Mutating a nanobody against bacterial holo-[acyl-carrier-protein] synthase

The target, holo-[acyl-carrier-protein] synthase: MRVGCDIIAISRIEKIHSRHGKNFLDKFLNPKEQILIKNPATLAGLWAAKEAASKALGVGICELCSFFDIEISKDEKNAPKLKYSQKITKDFNITQTSLSISHDNGFAIAIVAVV

The starting binder, a nanobody (VHH): QVQLQESGGGLVQAGGSLRLSCVASGRTFRIYSAVWFRQAPGKERKFVAAITDRSTTYAESVKGRFTISRDNAKNTVHLQMNSLKPEDTAVYYCHSLDYKTFKHYWGKGTQVTVSS

Residues are numbered sequentially along each chain, not by an antibody scheme. All structures and outcomes here are computed predictions, and none has been measured.

The site is made of short helical stretches and loops, mostly between the target's His17 and Leu43. At the start, the nanobody's CDR1 reaches target Lys22, Asp26 and Ile35, while CDR2 lies over Pro31 and also meets Lys22 and Asp26. CDR3 covers the target from His17 to the surface around Ile37, and framework phenylalanines rest on target Lys32 and Ile35. Each round is compared with the working design, the best so far, and mutations carry forward only when they improve on it.

Round 1. Mutating Tyr32 to Trp in CDR1 and Ile51 to Trp in CDR2 reduces predicted binding. The tyrosine lies against the target's Lys22 and hydrogen-bonds to its Asp26. Tryptophan keeps the packing but loses the bond, a plausible cost of removing the hydroxyl. Binder Ile51 only grazes target Pro31, and its larger replacement finds no lasting contact.

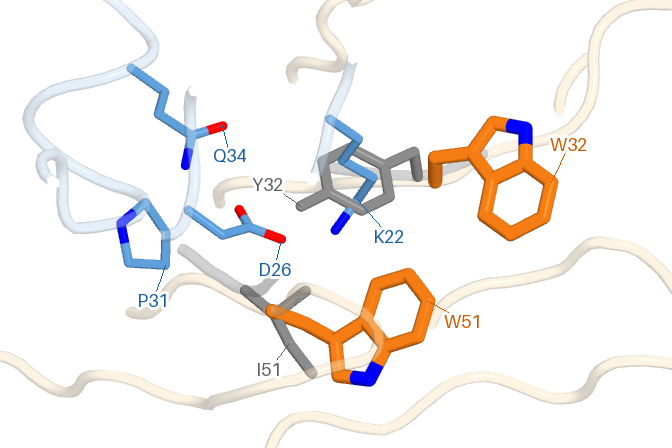
Tyr32 to Trp and Ile51 to Trp near target Lys22, Asp26, Pro31 and Gln34, with old side chains gray, new ones orange and target residues blue. In every panel, a dashed line is a polar contact in that particular model; some don't hold up in repeat predictions, and the text doesn't count them.

Round 2. With Ser55 to Asn in CDR2 and Phe102 to Pro in CDR3, predicted binding is greatly reduced. The variant cannot be placed reliably, so its contacts are unknown. The serine rested on target Pro31, and the phenylalanine fitted among target His17, Ile37, Asn39, Pro40 and Leu43. Proline has far less reach and restricts the backbone, which makes it the likelier cause.

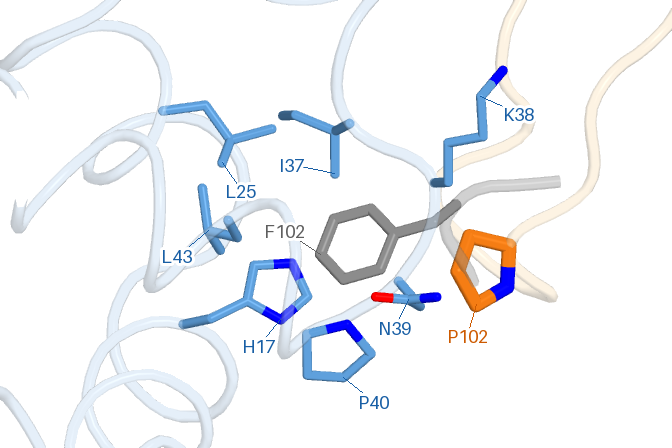
Phe102 to Pro, laid onto the earlier pose, with target His17, Ile37, Asn39, Pro40 and Leu43.

Round 3. Tyr32 to Glu with Ile51 to Leu reduces predicted binding. Glutamate still packs against the target's Lys22 but forms no salt bridge, and it cannot normally donate a hydrogen bond to target Asp26. Leu51 makes no steady contact. Elsewhere, binder Val35 gains target Pro31 while binder Arg54 leaves Asp26, so that aspartate is less well engaged.

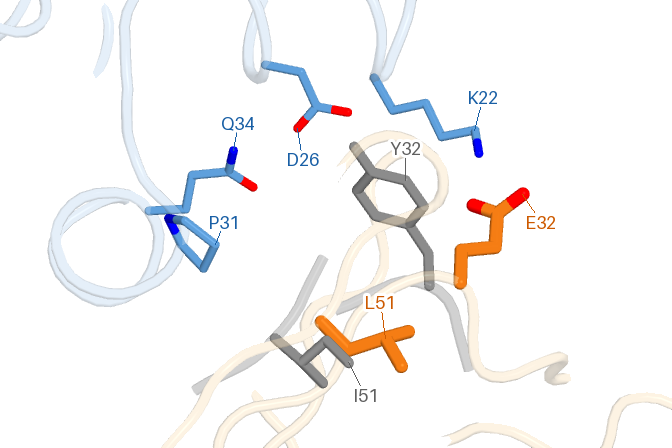
Tyr32 to Glu and Ile51 to Leu beside target Lys22, Asp26 and Pro31.

Round 4. Ala50 to Leu in CDR2 and His104 to Phe in CDR3 bring a large reduction in predicted binding, and no dependable pose emerges. The alanine sat against target Pro31, where leucine may not fit. The histidine packed on target Ile35 and hydrogen-bonded to the backbone of target Ile37, a bond that a phenyl ring cannot make. Either could be responsible.

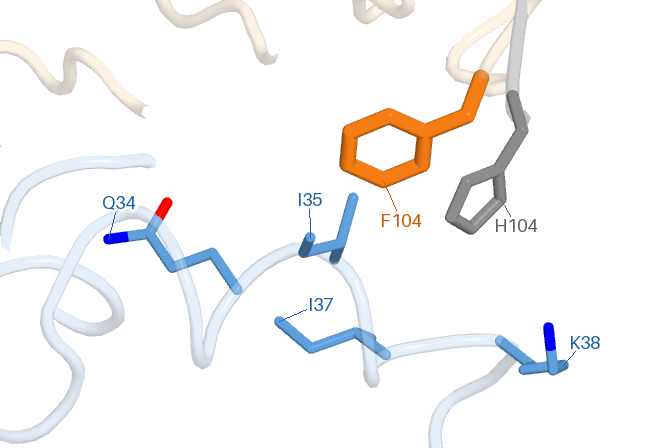
His104 to Phe, superposed on the earlier pose, with target Gln34, Ile35, Ile37 and Lys38.

Round 5. Predicted binding is reduced by Ser55 to Met with Phe102 to Thr. Methionine extends beyond the target's Pro31 to its Asn30 and Phe68. Threonine, however, keeps only target Ile37 from the broad surface the phenylalanine covered. The lost ring probably outweighs the methionine's added reach.

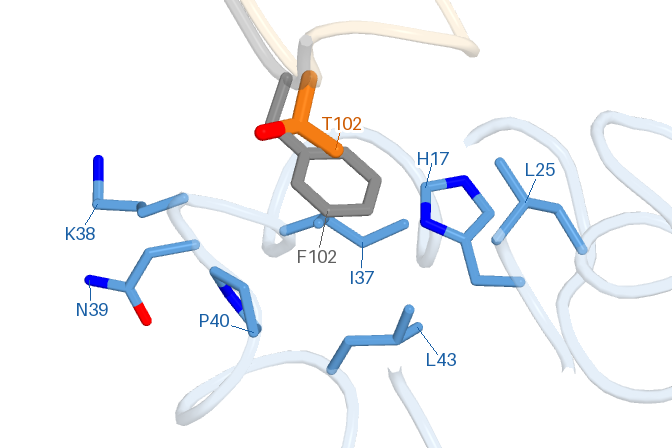
Phe102 to Thr among target His17, Ile37, Asn39, Pro40 and Leu43.

Round 6. Thr52 to Arg and Ser55 to Ile, both in CDR2, leave predicted binding essentially unchanged. Arginine keeps the threonine's contact with target Pro31, adds a salt bridge to target Asp26 and hydrogen-bonds to the backbone of target Leu29. Ile55 hardly meets Pro31. Binder Asp53 loses its salt bridge to target Lys22, binder Arg54 leaves Asp26, and binder Trp106 replaces Val35 on target Ile35. Gains and losses appear to cancel, and neither mutation is kept.

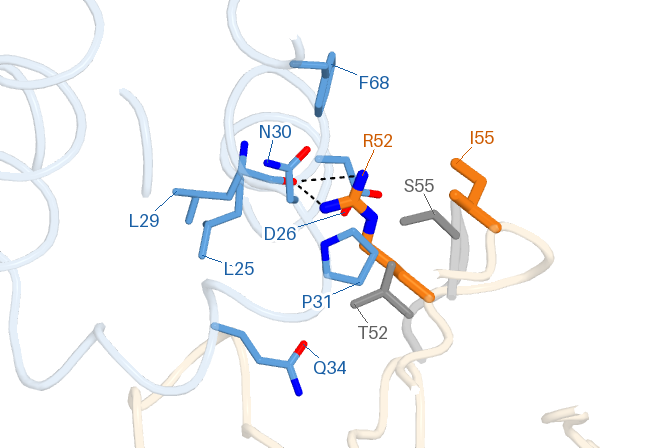
Thr52 to Arg and Ser55 to Ile with target Asp26, Leu29 and Pro31.

Round 7. Asp53 to Asn in CDR2, together with Phe102 to Tyr, reduces predicted binding. Neutral asparagine gives up the salt bridge to target Lys22. Tyrosine gains a hydrogen bond to target His17 and reaches target Lys38, but no longer packs on target Leu43. Its hydroxyl may draw the ring away from that hydrophobic contact, though the lost charge could matter as well.

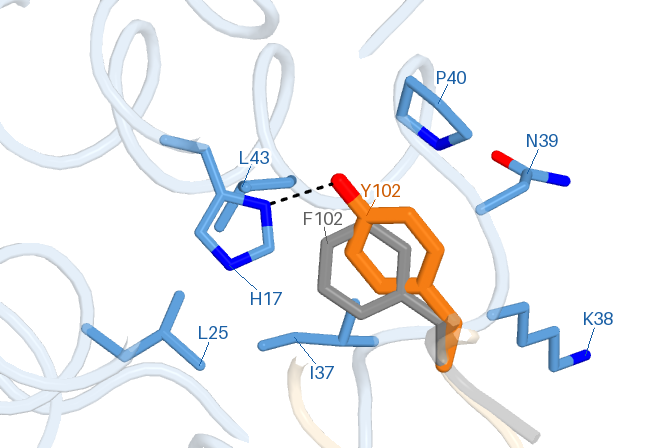
Phe102 to Tyr with target His17, Ile37, Lys38, Pro40 and Leu43.

Round 8. Combining Ile51 to Trp with Thr52 to Ala sharply reduces predicted binding. The model finds no convincing placement for this variant. Alanine trims a side chain that packed on target Pro31, while the bulky tryptophan next to it may distort CDR2.

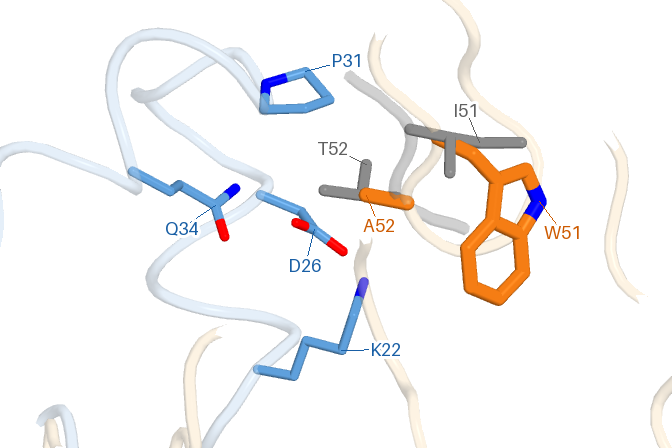
Thr52 to Ala and Ile51 to Trp near target Asp26, Pro31 and Gln34.

Round 9. Ser33 to Tyr in CDR1 and Lys100 to Thr in CDR3 greatly reduce predicted binding. The original residues only brush the target, at Gln34 and His17 respectively, so lost contacts explain little. A rigid tyrosine ring may be too large for the serine's space, but the pose is too uncertain to tell.

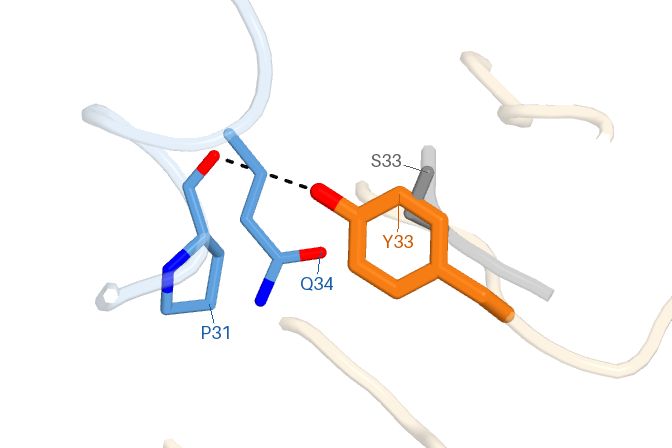
Ser33 to Tyr beside target Pro31 and Gln34.

Round 10. A large reduction in predicted binding follows Tyr32 to Gln with Arg54 to Asn in CDR2. Glutamine stays on target Lys22 without bonding to target Asp26, and the short asparagine scarcely reaches Asp26, where arginine had packed. Binder Tyr99 trades target Gly21 for Leu25 and a hydrogen bond to Gln34. That apparently cannot offset loosening both holds on the aspartate.

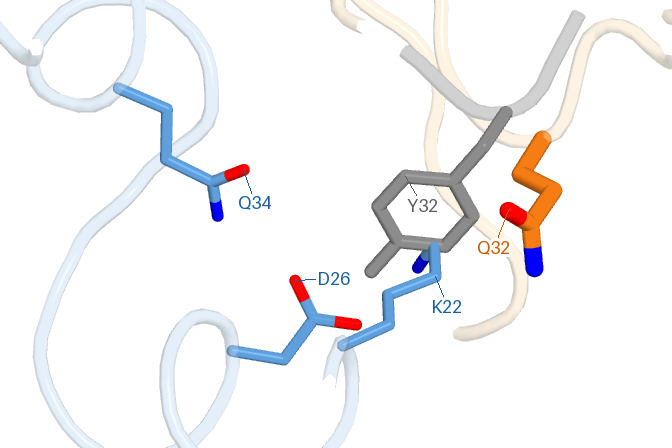
Tyr32 to Gln with target Lys22, Asp26 and Gln34.

Round 11. Asp53 to Thr and Tyr99 to Phe in CDR3 reduce predicted binding. Phenylalanine reproduces the tyrosine's contacts, packing on target Gly21 and Lys22 and keeping the backbone hydrogen bond to target His17. The visible loss is at binder position 53, where threonine cannot form the salt bridge to Lys22, so that mutation is the more likely cause.

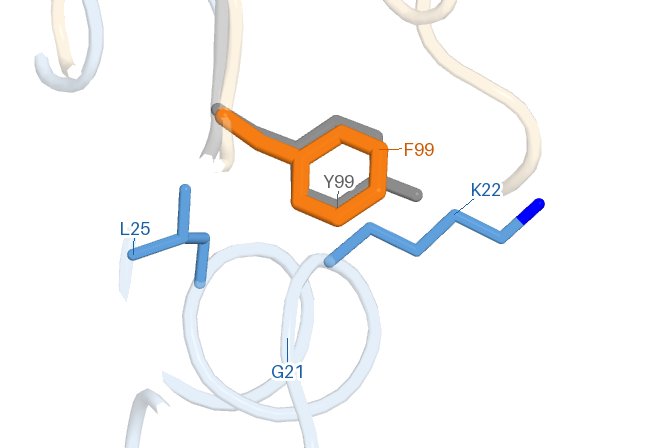
Tyr99 to Phe against target Gly21, Lys22 and Leu25.

Round 12. Predicted binding is also reduced with Asp53 to Gly and Tyr99 to Met. Glycine has no steady contact with the target. Methionine keeps the backbone bond to target His17 and the contact with Lys22, but shifts from Gly21 to Leu25. Binder Thr52 gains a hydrogen bond to target Gln34, and binder Tyr32 packs on target Asp26 as Arg54 leaves it. These rearrangements seem not to repay the missing salt bridge.

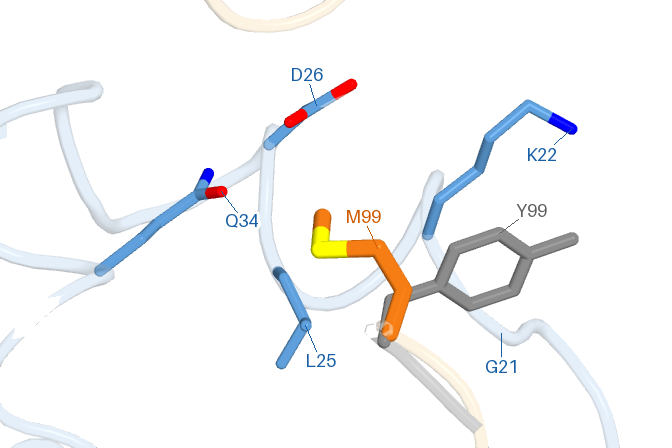
Tyr99 to Met with target Gly21, Lys22 and Leu25.

Round 13. Mutating Tyr99 to Leu and Phe102 to Leu greatly reduces predicted binding. No trustworthy pose remains. Leucine is hydrophobic, but shorter than these aromatic side chains and not flat, so CDR3 probably loses its fit on both sides of target His17. Every variant so far that replaces binder Phe102 has fared worse, although always with a second mutation.

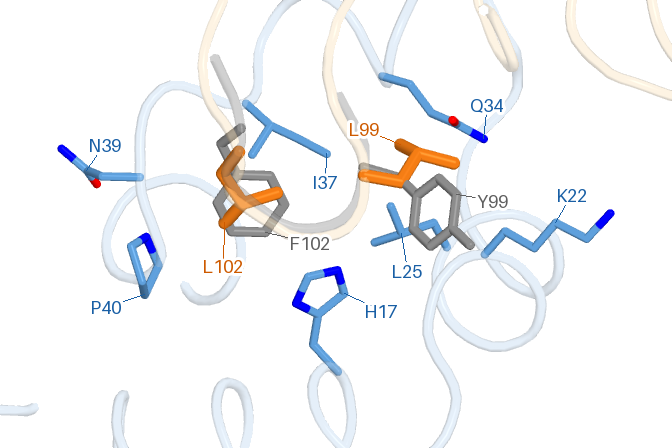
Phe102 to Leu and Tyr99 to Leu with target His17, Lys22, Ile37 and Pro40.

Round 14. With Asp53 to Glu and Thr57 to Ser in CDR2, predicted binding is about the same. The longer glutamate preserves the salt bridge to target Lys22 and also packs against it. Serine, like the threonine, only skims the target near Pro31. Binder Tyr32 adds packing on target Asp26 and a hydrogen bond to Gln34. These conservative mutations seem tolerated, but the working design stays as it is.

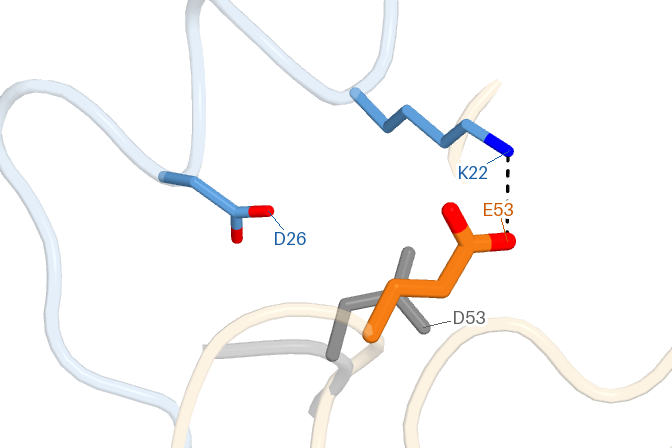
Asp53 to Glu beside target Lys22 and Asp26.

Round 15. Ser33 to Leu with Thr57 to Asp improves predicted binding. Where the serine only brushed target Gln34, leucine packs on target Pro31, Gln34 and Ile35. It probably fills a gap that the tyrosine of round 9 could not fit. Aspartate turns the threonine's faint contacts into packing on target Asn30, Pro31 and Lys32, plus a hydrogen bond to the Lys32 backbone, whose NH is a natural partner for a carboxylate. Binder Leu97 also gains target Ile37. The credit cannot be divided, and both mutations enter the working design.

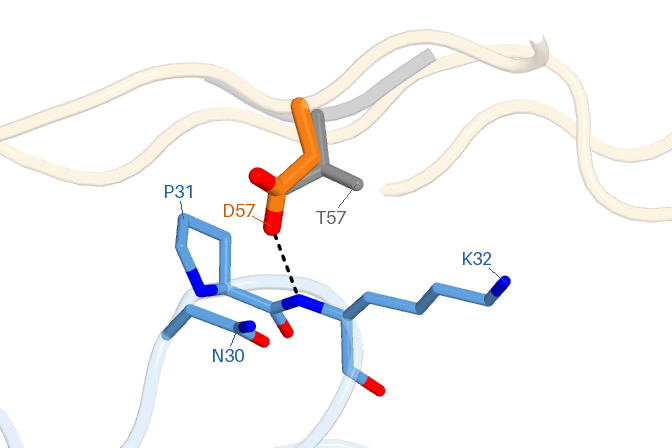
Thr57 to Asp with target Asn30, Pro31 and Lys32.

Round 16. On this new working design, Tyr32 to Arg and Thr52 to Ser reduce predicted binding. Arginine loses the hydrogen bond to target Asp26 and puts a positive charge beside target Lys22. Binder Asp53 also ends up near Asp26, another likely repulsion. Ser52 still rests on target Pro31, but binder Ser55 and Asp57 come away from it, and Asp57 loses target Asn30 too.

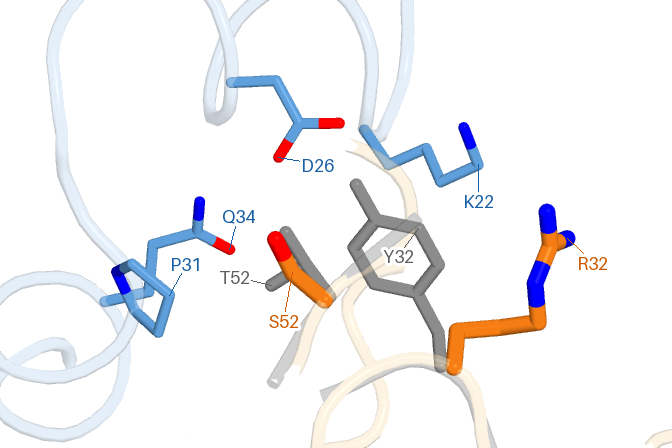
Tyr32 to Arg and Thr52 to Ser near target Lys22, Asp26 and Pro31.

Round 17. Predicted binding is improved by Ile51 to Leu with Ser55 to Gly. Both new residues merely graze target Pro31, so their own contacts do not explain the gain. Glycine may let CDR2 settle differently: binder Arg54 now reaches target Phe68, Tyr32 packs on target Asp26 and Phe47 on target Ile35. Binder His95 leaves Ile35, and Asp53 loses its salt bridge to target Lys22, which is therefore dispensable in this setting. Both mutations are carried forward.

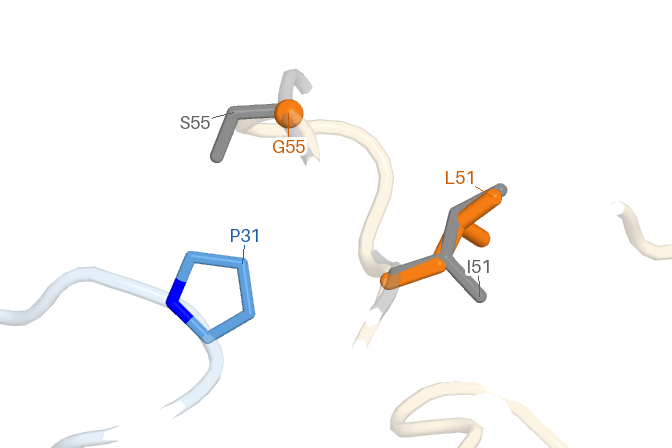
Ser55 to Gly and Ile51 to Leu beside target Pro31.

Round 18. Val35 to Thr in CDR1 and Tyr99 to Glu leave predicted binding roughly unchanged. Threonine, shaped like valine, still packs on target Ile35. Glutamate gives up target Gly21 but keeps Lys22 and the bond to His17, which comes from the binder's backbone and needs no ring. Binder Asp53 regains its salt bridge while nearing the like charge of target Asp26. Binder His95 returns to Ile35, and Tyr32 packs less on Asp26. Neither mutation is adopted.

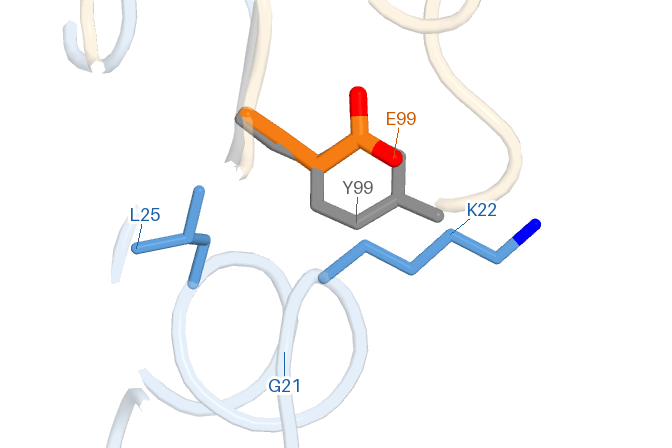
Tyr99 to Glu with target Gly21, Lys22 and Leu25.

The best design overall is that of round 17, carrying Ser33 to Leu, Ile51 to Leu, Ser55 to Gly and Thr57 to Asp. Its predicted binding is greatly improved over the start, and its interface is modelled with confidence.

The final sequence: QVQLQESGGGLVQAGGSLRLSCVASGRTFRIYLAVWFRQAPGKERKFVAALTDRGTDYAESVKGRFTISRDNAKNTVHLQMNSLKPEDTAVYYCHSLDYKTFKHYWGKGTQVTVSS

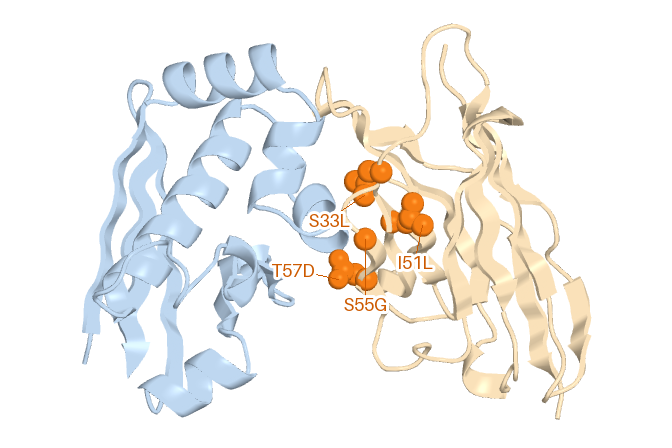
The whole final complex, with the target pale blue, the binder pale orange and side chains that differ from the start as orange spheres.

Since the mutations came in pairs, what this target wants from a binder must be inferred. The predictions favor keeping Phe102 on the target surface formed by His17, Ile37, Pro40 and Leu43, and Tyr32 lying along target Lys22 and bonding to Asp26, supported by binder Arg54. Over target Pro31 and Ile35 they favor close packing, with a medium-sized hydrophobic residue at binder position 33, small Ala50, Thr52, and the framework's Phe37 and Phe47. They also favor Asp57 and His104 as hydrogen-bond partners for the target backbone, and glycine at binder position 55 together with Leu51.

Binder position 99 appears more tolerant if its backbone bond to target His17 survives. An acid at position 53 is preferred to the neutral residues tried, although the final design lacks its salt bridge. The predictions argue against replacing Tyr32 or Phe102, placing a positive charge beside target Lys22, and putting large rings at binder positions 33 and 51.